Researcher: A tyrosine on one of the target's helices sits among the loops of our 113-residue nanobody. The target is a helicase C-terminal domain protein from Lactobacillus.

Target sequence: MIKQIKQILDMKKPLLIFVPRIKELPAYEEYISSIFKASKIVSVYAGDKDRQAKVASFRKREIDILLTTTILERGVTFKHVQVIVIAADDPIYNTPSLVQIAGRVGRSADDRDGLVLFCYHKYTKSIREAMRQIRMMNR

Starting nanobody: QVQLQESGGGLVQAGGSLRLSCAASGNPDDTLLIGWYRQAPGKEREFVAAILGSYLTNYADSVKGRFTISRDNAKNTVYLQMNSLKPEDTAVYYCASAGRKYWGQGTQVTVSS

The two are predicted to dock like this:
């Protein structure tokens, strides 16, 4: 995971990191910030009063890494965004949710190499099925 | 409210090994990220290693390949396995919770040449 984050930041591409639970956002933010001290890192959740401003700043490339518990607003695009899902084996994620999260990657005709990384301890049925569906959609 | 208790320090010869333990109690939301820090006499406290959850780890460059951080969720305990110890590793070792809000009392590690 750390290697992939460093590569994305070196390429100046925005990174969207999904975290399963709101309670865990501060710990993940601290962990990533302690490693990538020069990067601008912000967290957002569904009930966040500053959600719209944070998302707008991320779209403007004023934030390097956005940590989120939610699949953000439908119809909002993030050009060249790379996606990481931390704890993809958490029961809160199912196959449809993992596929929908993976679809946030900013793939276009001029950037077909967008990264989607699932981090997990257990290779669950939901992860296996989501990866199968994502691979079929990319054919 | 989190309480952290270090153990496992001692005197060891250079090249030897020690395993430190950080037993955590209290609110589990405050123990998701646990870090190890060390302070040698006359020096500032420095980062050694951290673990987030069960498997996301980070290490200071000076200890990479020699030290391993791990967690036993059943015991709510974080371990620091220290191999190939050097005299430069001599310090008081502390564990700390997220935001460095809660600290243990420390355990002395002394590496003789």
């Amino acid at each position: 995971m750390i290697k992939q984050i460093k590569q994305i930041l070196d390429m100046k591409k925005p990174l969207l990191i999904f975290v399963p639970r709101i309670k865990e956002l501060p710990a993940y933010e601290e962990y990533i910030s302690s490693i990538f001290k020069a990067s601008k890192i912000v967290s957002v959740y569904a009930g966040d009063k500053d959600r719209q401003a944070k998302v707008a700043s991320f779209r403007k490339r004023e934030i390097d890494i956005l940590l989120t518990t939610t699949i953000l607003e439908r119809g909002v695009t993030f050009k060249h965004v790379q996606v990481i899902v931390i704890a993809a084996d958490d029961p809160i994620y199912n196959t449809p949710s993992l596929v929908q999260i993976a679809g946030r990657v900013g793939r276009s005709a001029d950037d077909r190499d967008g990264l989607v990384l699932f981090c997990y301890h257990k290779y669950t049925k939901s992860i296996r099925e989501a990866m199968r569906q994502i691979r079929m959609m990319n054919r | 409210q989190v309480q952290l208790q270090e153990s496992g320090g001692g005197l060891v010869q250079a090249g030897g090994s020690l395993r430190l333990s950080c037993a955590a109690s209290g609110n589990p939301d405050d123990t998701l990220l646990i870090g190890w820090y060390r302070q040698a006499p006359g020096k500032e406290r420095e980062f050694v290693a951290a673990i987030l959850g069960s498997y996301l780890t980070n290490y200071a460059d000076s200890v990479k390949g020699r030290f391993t951080i791990s967690r036993d969720n059943a015991k709510n305990t974080v371990y620091l396995q220290m191999n190939s110890l050097k005299p430069e590793d001599t310090a008081v070792y502390y564990c700390a919770s997220a935001g460095r809000k809660y600290w243990g009392q420390g355990t002395q590690v002394t590496v003789s040449s």

Numbering runs sequentially along each chain, with no antibody scheme. What surrounds that tyrosine?

Modeller: The structures and outcomes here are all computed predictions, unverified by measurement. The tyrosine is target Y31, met by binder L33 in CDR1 and L52, L56 and T57 in CDR2. Its helical stretch presents charged K23, E24 and E30 alongside the more hydrophobic A27, Y28 and I35. Each round is compared with the reference, the best design so far.

Researcher: Does G99K, in CDR3, retain, exceed or fall short of the starting design's predicted binding?

Modeller: It falls short. The backbone of G99 hydrogen-bonds to target E30, whereas the lysine variant cannot be placed reliably. Lysine might seem a natural partner for glutamate, but this close backbone approach may leave little room for a side chain.

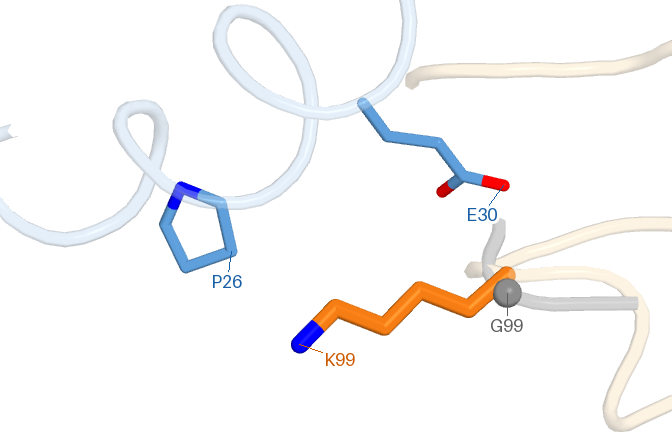
G99K laid onto the earlier pose near target P26 and E30, with the old side chain gray, the new one orange and target residues blue. Throughout, dashed lines are the polar contacts of just the one model drawn; the text counts only contacts that most of the models share.

Researcher: True or false: T57F, in CDR2, would boost predicted affinity.

Modeller: False; it goes down. T57 makes a backbone hydrogen bond to target Y31, and with phenylalanine no dependable binding arrangement emerges. Phenylalanine has the same backbone groups, so that contact doesn't explain the loss.

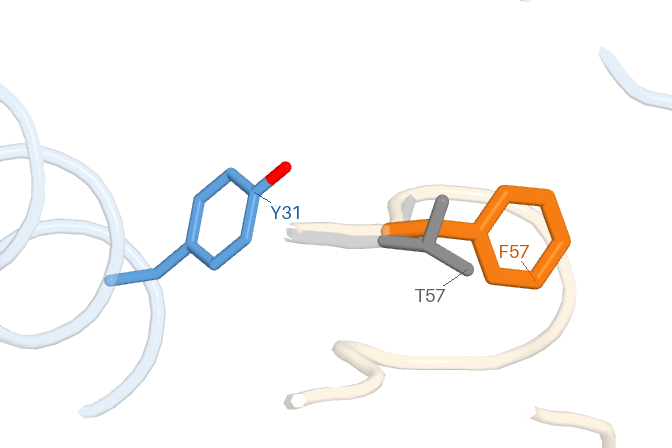
T57F beside target Y31.

Researcher: Is modelled binding increased, decreased or unchanged by N58D, also in CDR2?

Modeller: Decreased. N58 rests against target I35, while the aspartate variant's placement is uncertain. The shapes are similar, so the cost may come from putting a charge beside a hydrophobic side chain.

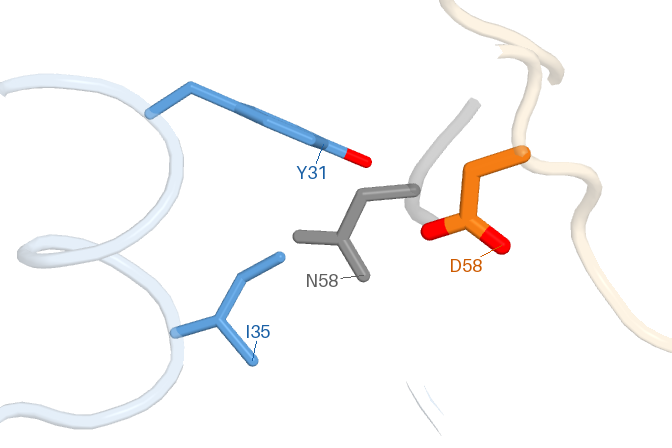
N58D near target Y31 and I35.

Researcher: How does N58W compare with the reference?

Modeller: Its predicted binding falls short. Where asparagine touches target I35, tryptophan yields no trustworthy pose. Its double ring may be too bulky there. The starting design remains the reference.

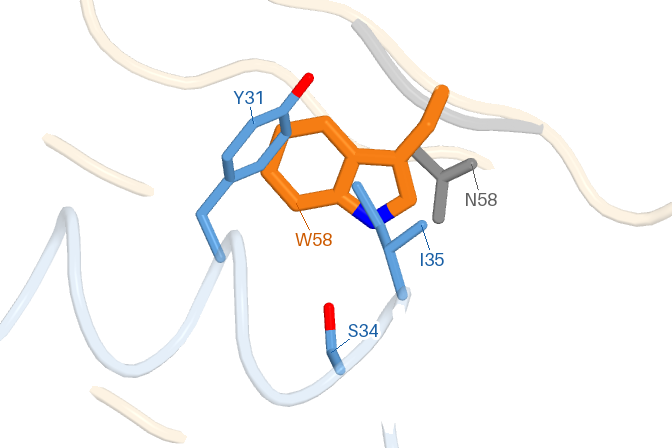
N58W laid onto the earlier pose, with target Y31, S34 and I35.

Researcher: Would L33Y/T57Y raise the computed affinity?

Modeller: Yes, it goes up, and this becomes the reference. Binder Y33 keeps leucine's contacts with target E30 and Y31 and adds A27, while Y57 preserves the backbone bond to target Y31. Binder N58 also gains hydrogen bonds to the side chain and backbone of target S34. The ring at 33 may cover the helix better, but this round cannot separate the substitutions.

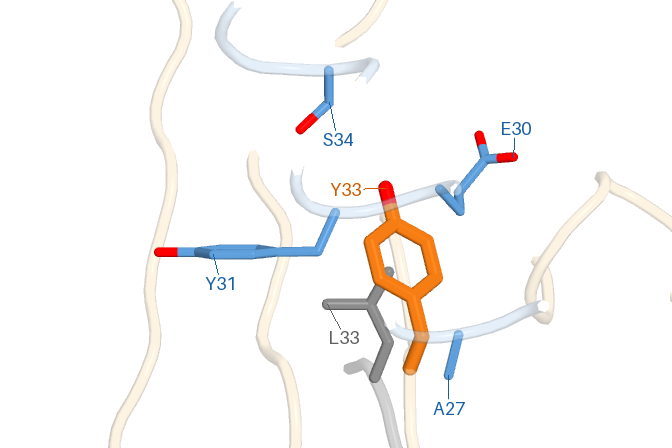
L33Y with target A27, E30, Y31 and S34.

Researcher: How would you classify the effect of G53F, in CDR2?

Modeller: Predicted binding is increased. Glycine has no lasting contact, whereas phenylalanine lies against target Y28. That aromatic packing seems to outweigh the loss of binder A98's contact with target A27. F53 is carried forward.

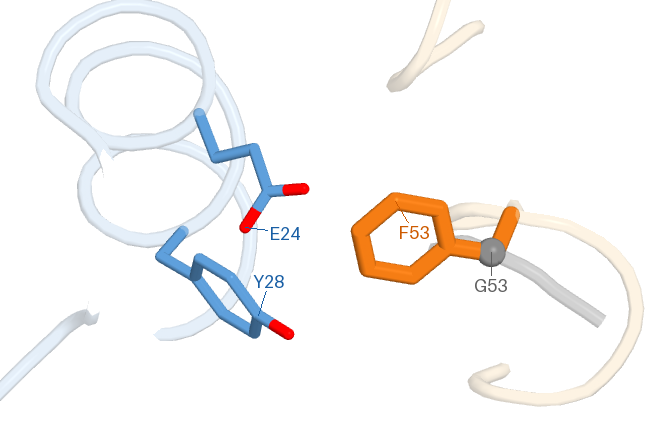
G53F beside target E24 and Y28.

Researcher: Does F53Y/Y57T retain, exceed or fall short of the reference's binding?

Modeller: It is predicted to retain it. Y53 still meets target Y28 and adds a hydrogen bond to E24, T57 keeps the backbone bond to target Y31, and binder A98 reaches target P26. Neither the hydroxyl at 53 nor the ring at 57 looks decisive, though their effects could cancel. The reference keeps F53 and Y57.

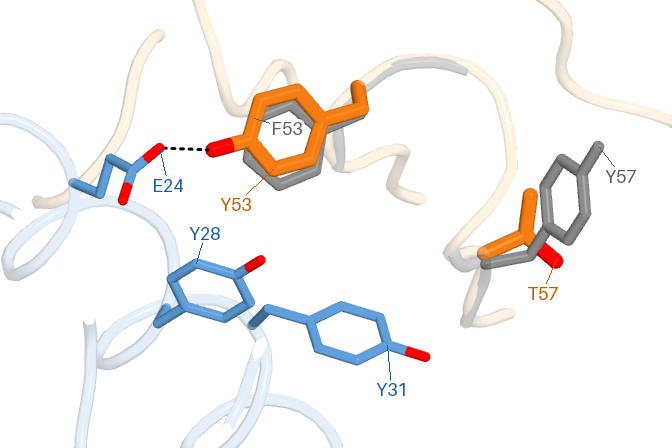
F53Y/Y57T with target E24, Y28 and Y31.

Researcher: True or false: Y33F would boost affinity.

Modeller: False; modelled affinity stays about level. Phenylalanine covers the same target residues, A27, E30 and Y31, suggesting that the ring matters more than the hydroxyl. Binder Y55 loses its hydrogen bond to target H121, and binder A98 its contact with target E30, at no evident cost. Y33 stays.

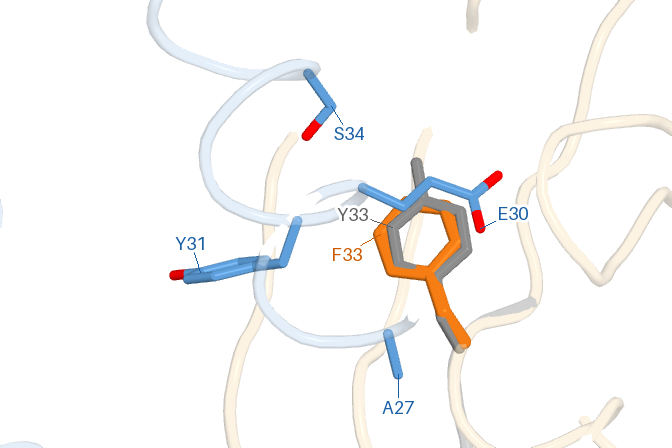
Y33F against target A27, E30, Y31 and S34.

Researcher: Is binding increased, decreased or unchanged with Y33W?

Modeller: Greatly decreased, in the prediction. Tyrosine fits against target A27, E30 and Y31, but the tryptophan variant finds no convincing position. The larger ring probably exceeds the available space.

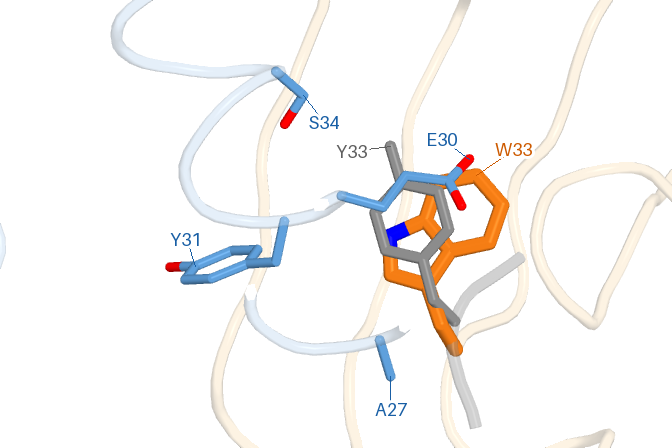
Y33W with target A27, E30, Y31 and S34.

Researcher: Where does L56W, in CDR2, stand against the reference?

Modeller: Its computed binding falls far short. In the reference, L56 touches only target Y31. Tryptophan also reaches target M1, Y28 and I86, while binder Y55's hydrogen bond to target H121 disappears. That bond also goes with Y33F, harmlessly, so the contacts don't explain this drop. Touching more of the target need not mean fitting better.

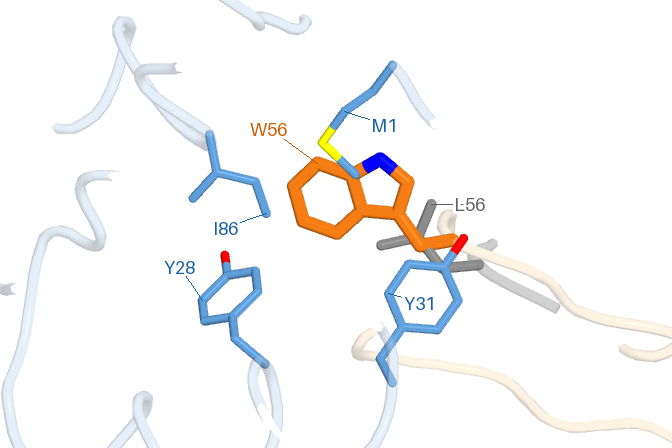
L56W among target M1, Y28, Y31 and I86.

Researcher: Would Y33H strengthen predicted binding?

Modeller: No, it weakens sharply. Histidine hydrogen-bonds to target E30 and still touches E30 and Y31, but gives up A27. Also lost are binder D29's salt bridge to target K23, Y55's bond to target H121 and N58's bond to the backbone of target S34. A smaller, more polar ring may seat the whole interface less well.

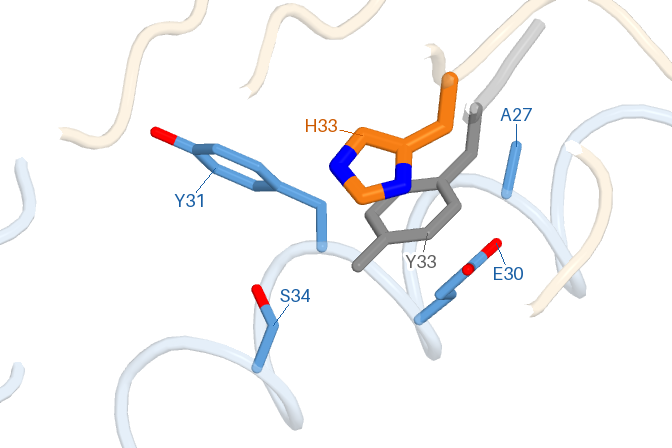
Y33H near target A27, E30, Y31 and S34.

Researcher: Classify F53W/N58V: increased, decreased or unchanged?

Modeller: Expected binding is decreased. W53 trades packing against target Y28 for a hydrogen bond to it and leans on E24. V58 touches target Y31, S34 and I35 but lacks asparagine's hydrogen bonds to S34. Binder A98 gains contact with target P26. The missing bonds are a plausible cause, though either substitution could be responsible.

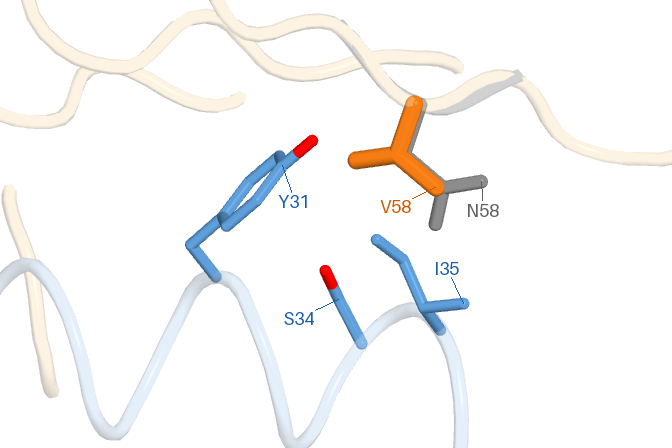
N58V beside target Y31, S34 and I35.

Researcher: Does Y33W/Y55L match, exceed or fall short of the reference?

Modeller: It falls far short in predicted binding. The reference has Y33 on the target helix and Y55, in CDR2, against target H121, but this variant has no reliable pose. Y33W alone gives a large drop, so we learn little about leucine at 55.

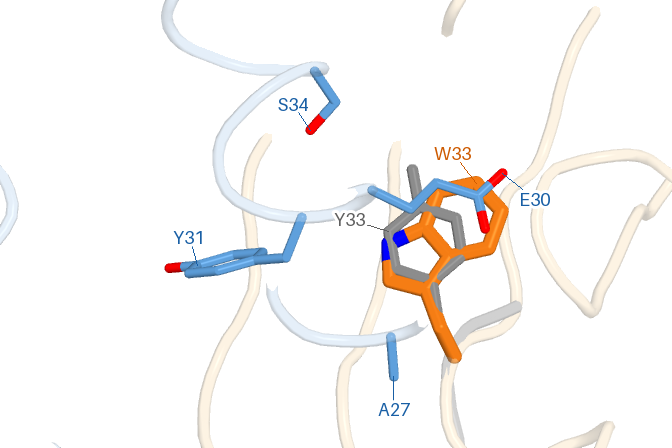
Y33W alongside target A27, E30, Y31 and S34.

Researcher: True or false: Y55G would boost affinity.

Modeller: True, predicted affinity goes up, and G55 joins the reference. Tyrosine's packing and hydrogen bond with target H121 vanish, and glycine makes no persistent contact. Meanwhile, binder L32 gains target K23 and loses A27, and binder A98 shifts from target E30 to P26. Glycine may let the loop settle more comfortably, though the contacts alone don't account for the gain.

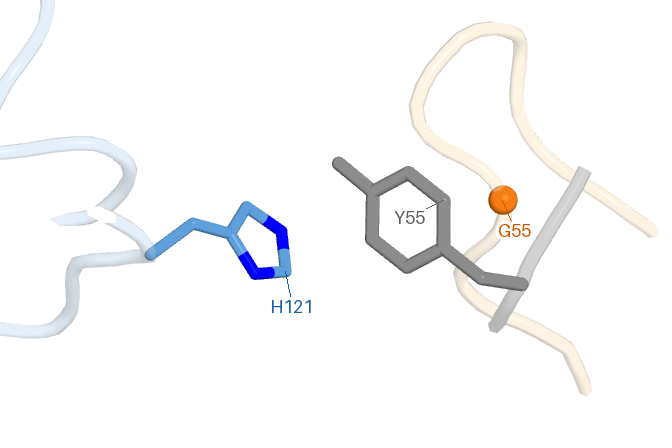
Y55G near target H121.

Researcher: How would you classify Y33L, which restores the starting residue?

Modeller: Modelled binding is greatly decreased. Leucine keeps target A27 and E30 but loses Y31. Binder framework residue F47 also parts from target S34, binder A98 from target P26, and binder R100 loses its salt bridge to target E30. This isolates position 33 and suggests that its ring supports contacts well beyond its own.

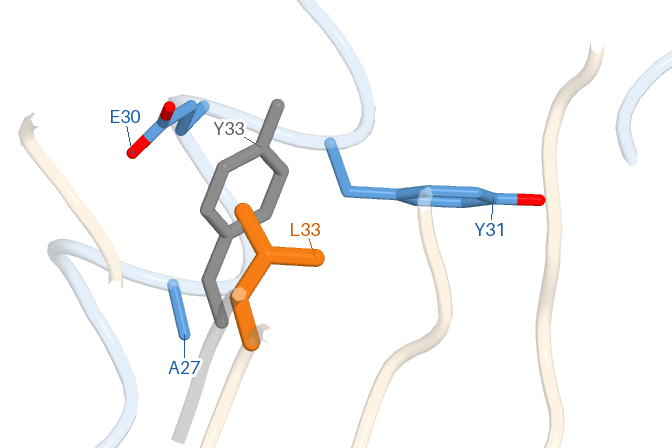
Y33L with target A27, E30 and Y31.

Researcher: Does L52Q, in CDR2, retain, exceed or fall short of the reference's binding?

Modeller: It is predicted to fall far short. Leucine nestles among target A27, Y28 and Y31, whereas the glutamine variant cannot be positioned with confidence. A polar amide probably suits this hydrophobic patch poorly, and L52 stays.

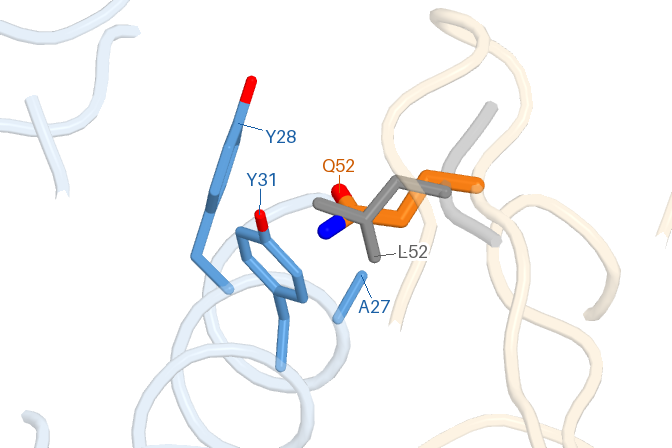
L52Q among target A27, Y28 and Y31.

Researcher: Which design comes out best overall?

Modeller: The one carrying L33Y/G53F/Y55G/T57Y. Its predicted binding is far better than the start's, and its interface is modelled with confidence.

Final nanobody: QVQLQESGGGLVQAGGSLRLSCAASGNPDDTLYIGWYRQAPGKEREFVAAILFSGLYNYADSVKGRFTISRDNAKNTVYLQMNSLKPEDTAVYYCASAGRKYWGQGTQVTVSS

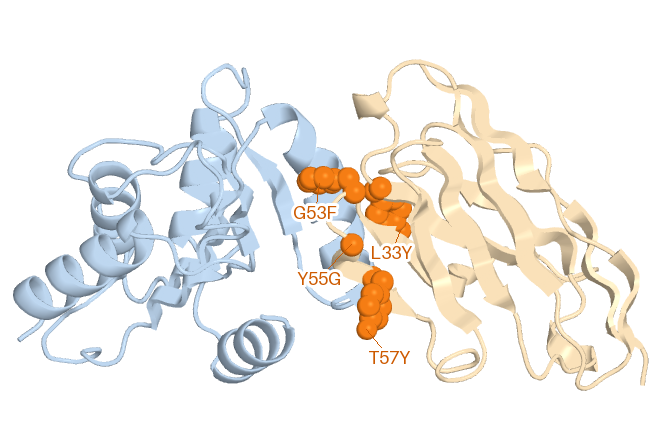
The whole final complex, with the target pale blue, the binder pale orange and side chains that differ from the start as orange spheres.

Researcher: What does this target want from a binder?

Modeller: The predictions favor closely fitted hydrophobic packing over target A27, Y28 and Y31. On the binder, that means tyrosine or phenylalanine at 33, leucine at 52 and 56, and phenylalanine, or perhaps tyrosine, at 53. Position 57 bonds through its backbone, with tyrosine or threonine apparently acceptable, and glycine is preferred to tyrosine at 55.

Around that core, they favor asparagine at 58, bonding to target S34, and glycine at 99, bonding to target E30. Binder D29 and R100 form salt bridges with target K23 and E30 respectively, though no substitution tests them directly.

They disfavor tryptophan, histidine or leucine at binder position 33, glutamine at 52, tryptophan at 56, phenylalanine at 57, aspartate or tryptophan at 58, and lysine at 99.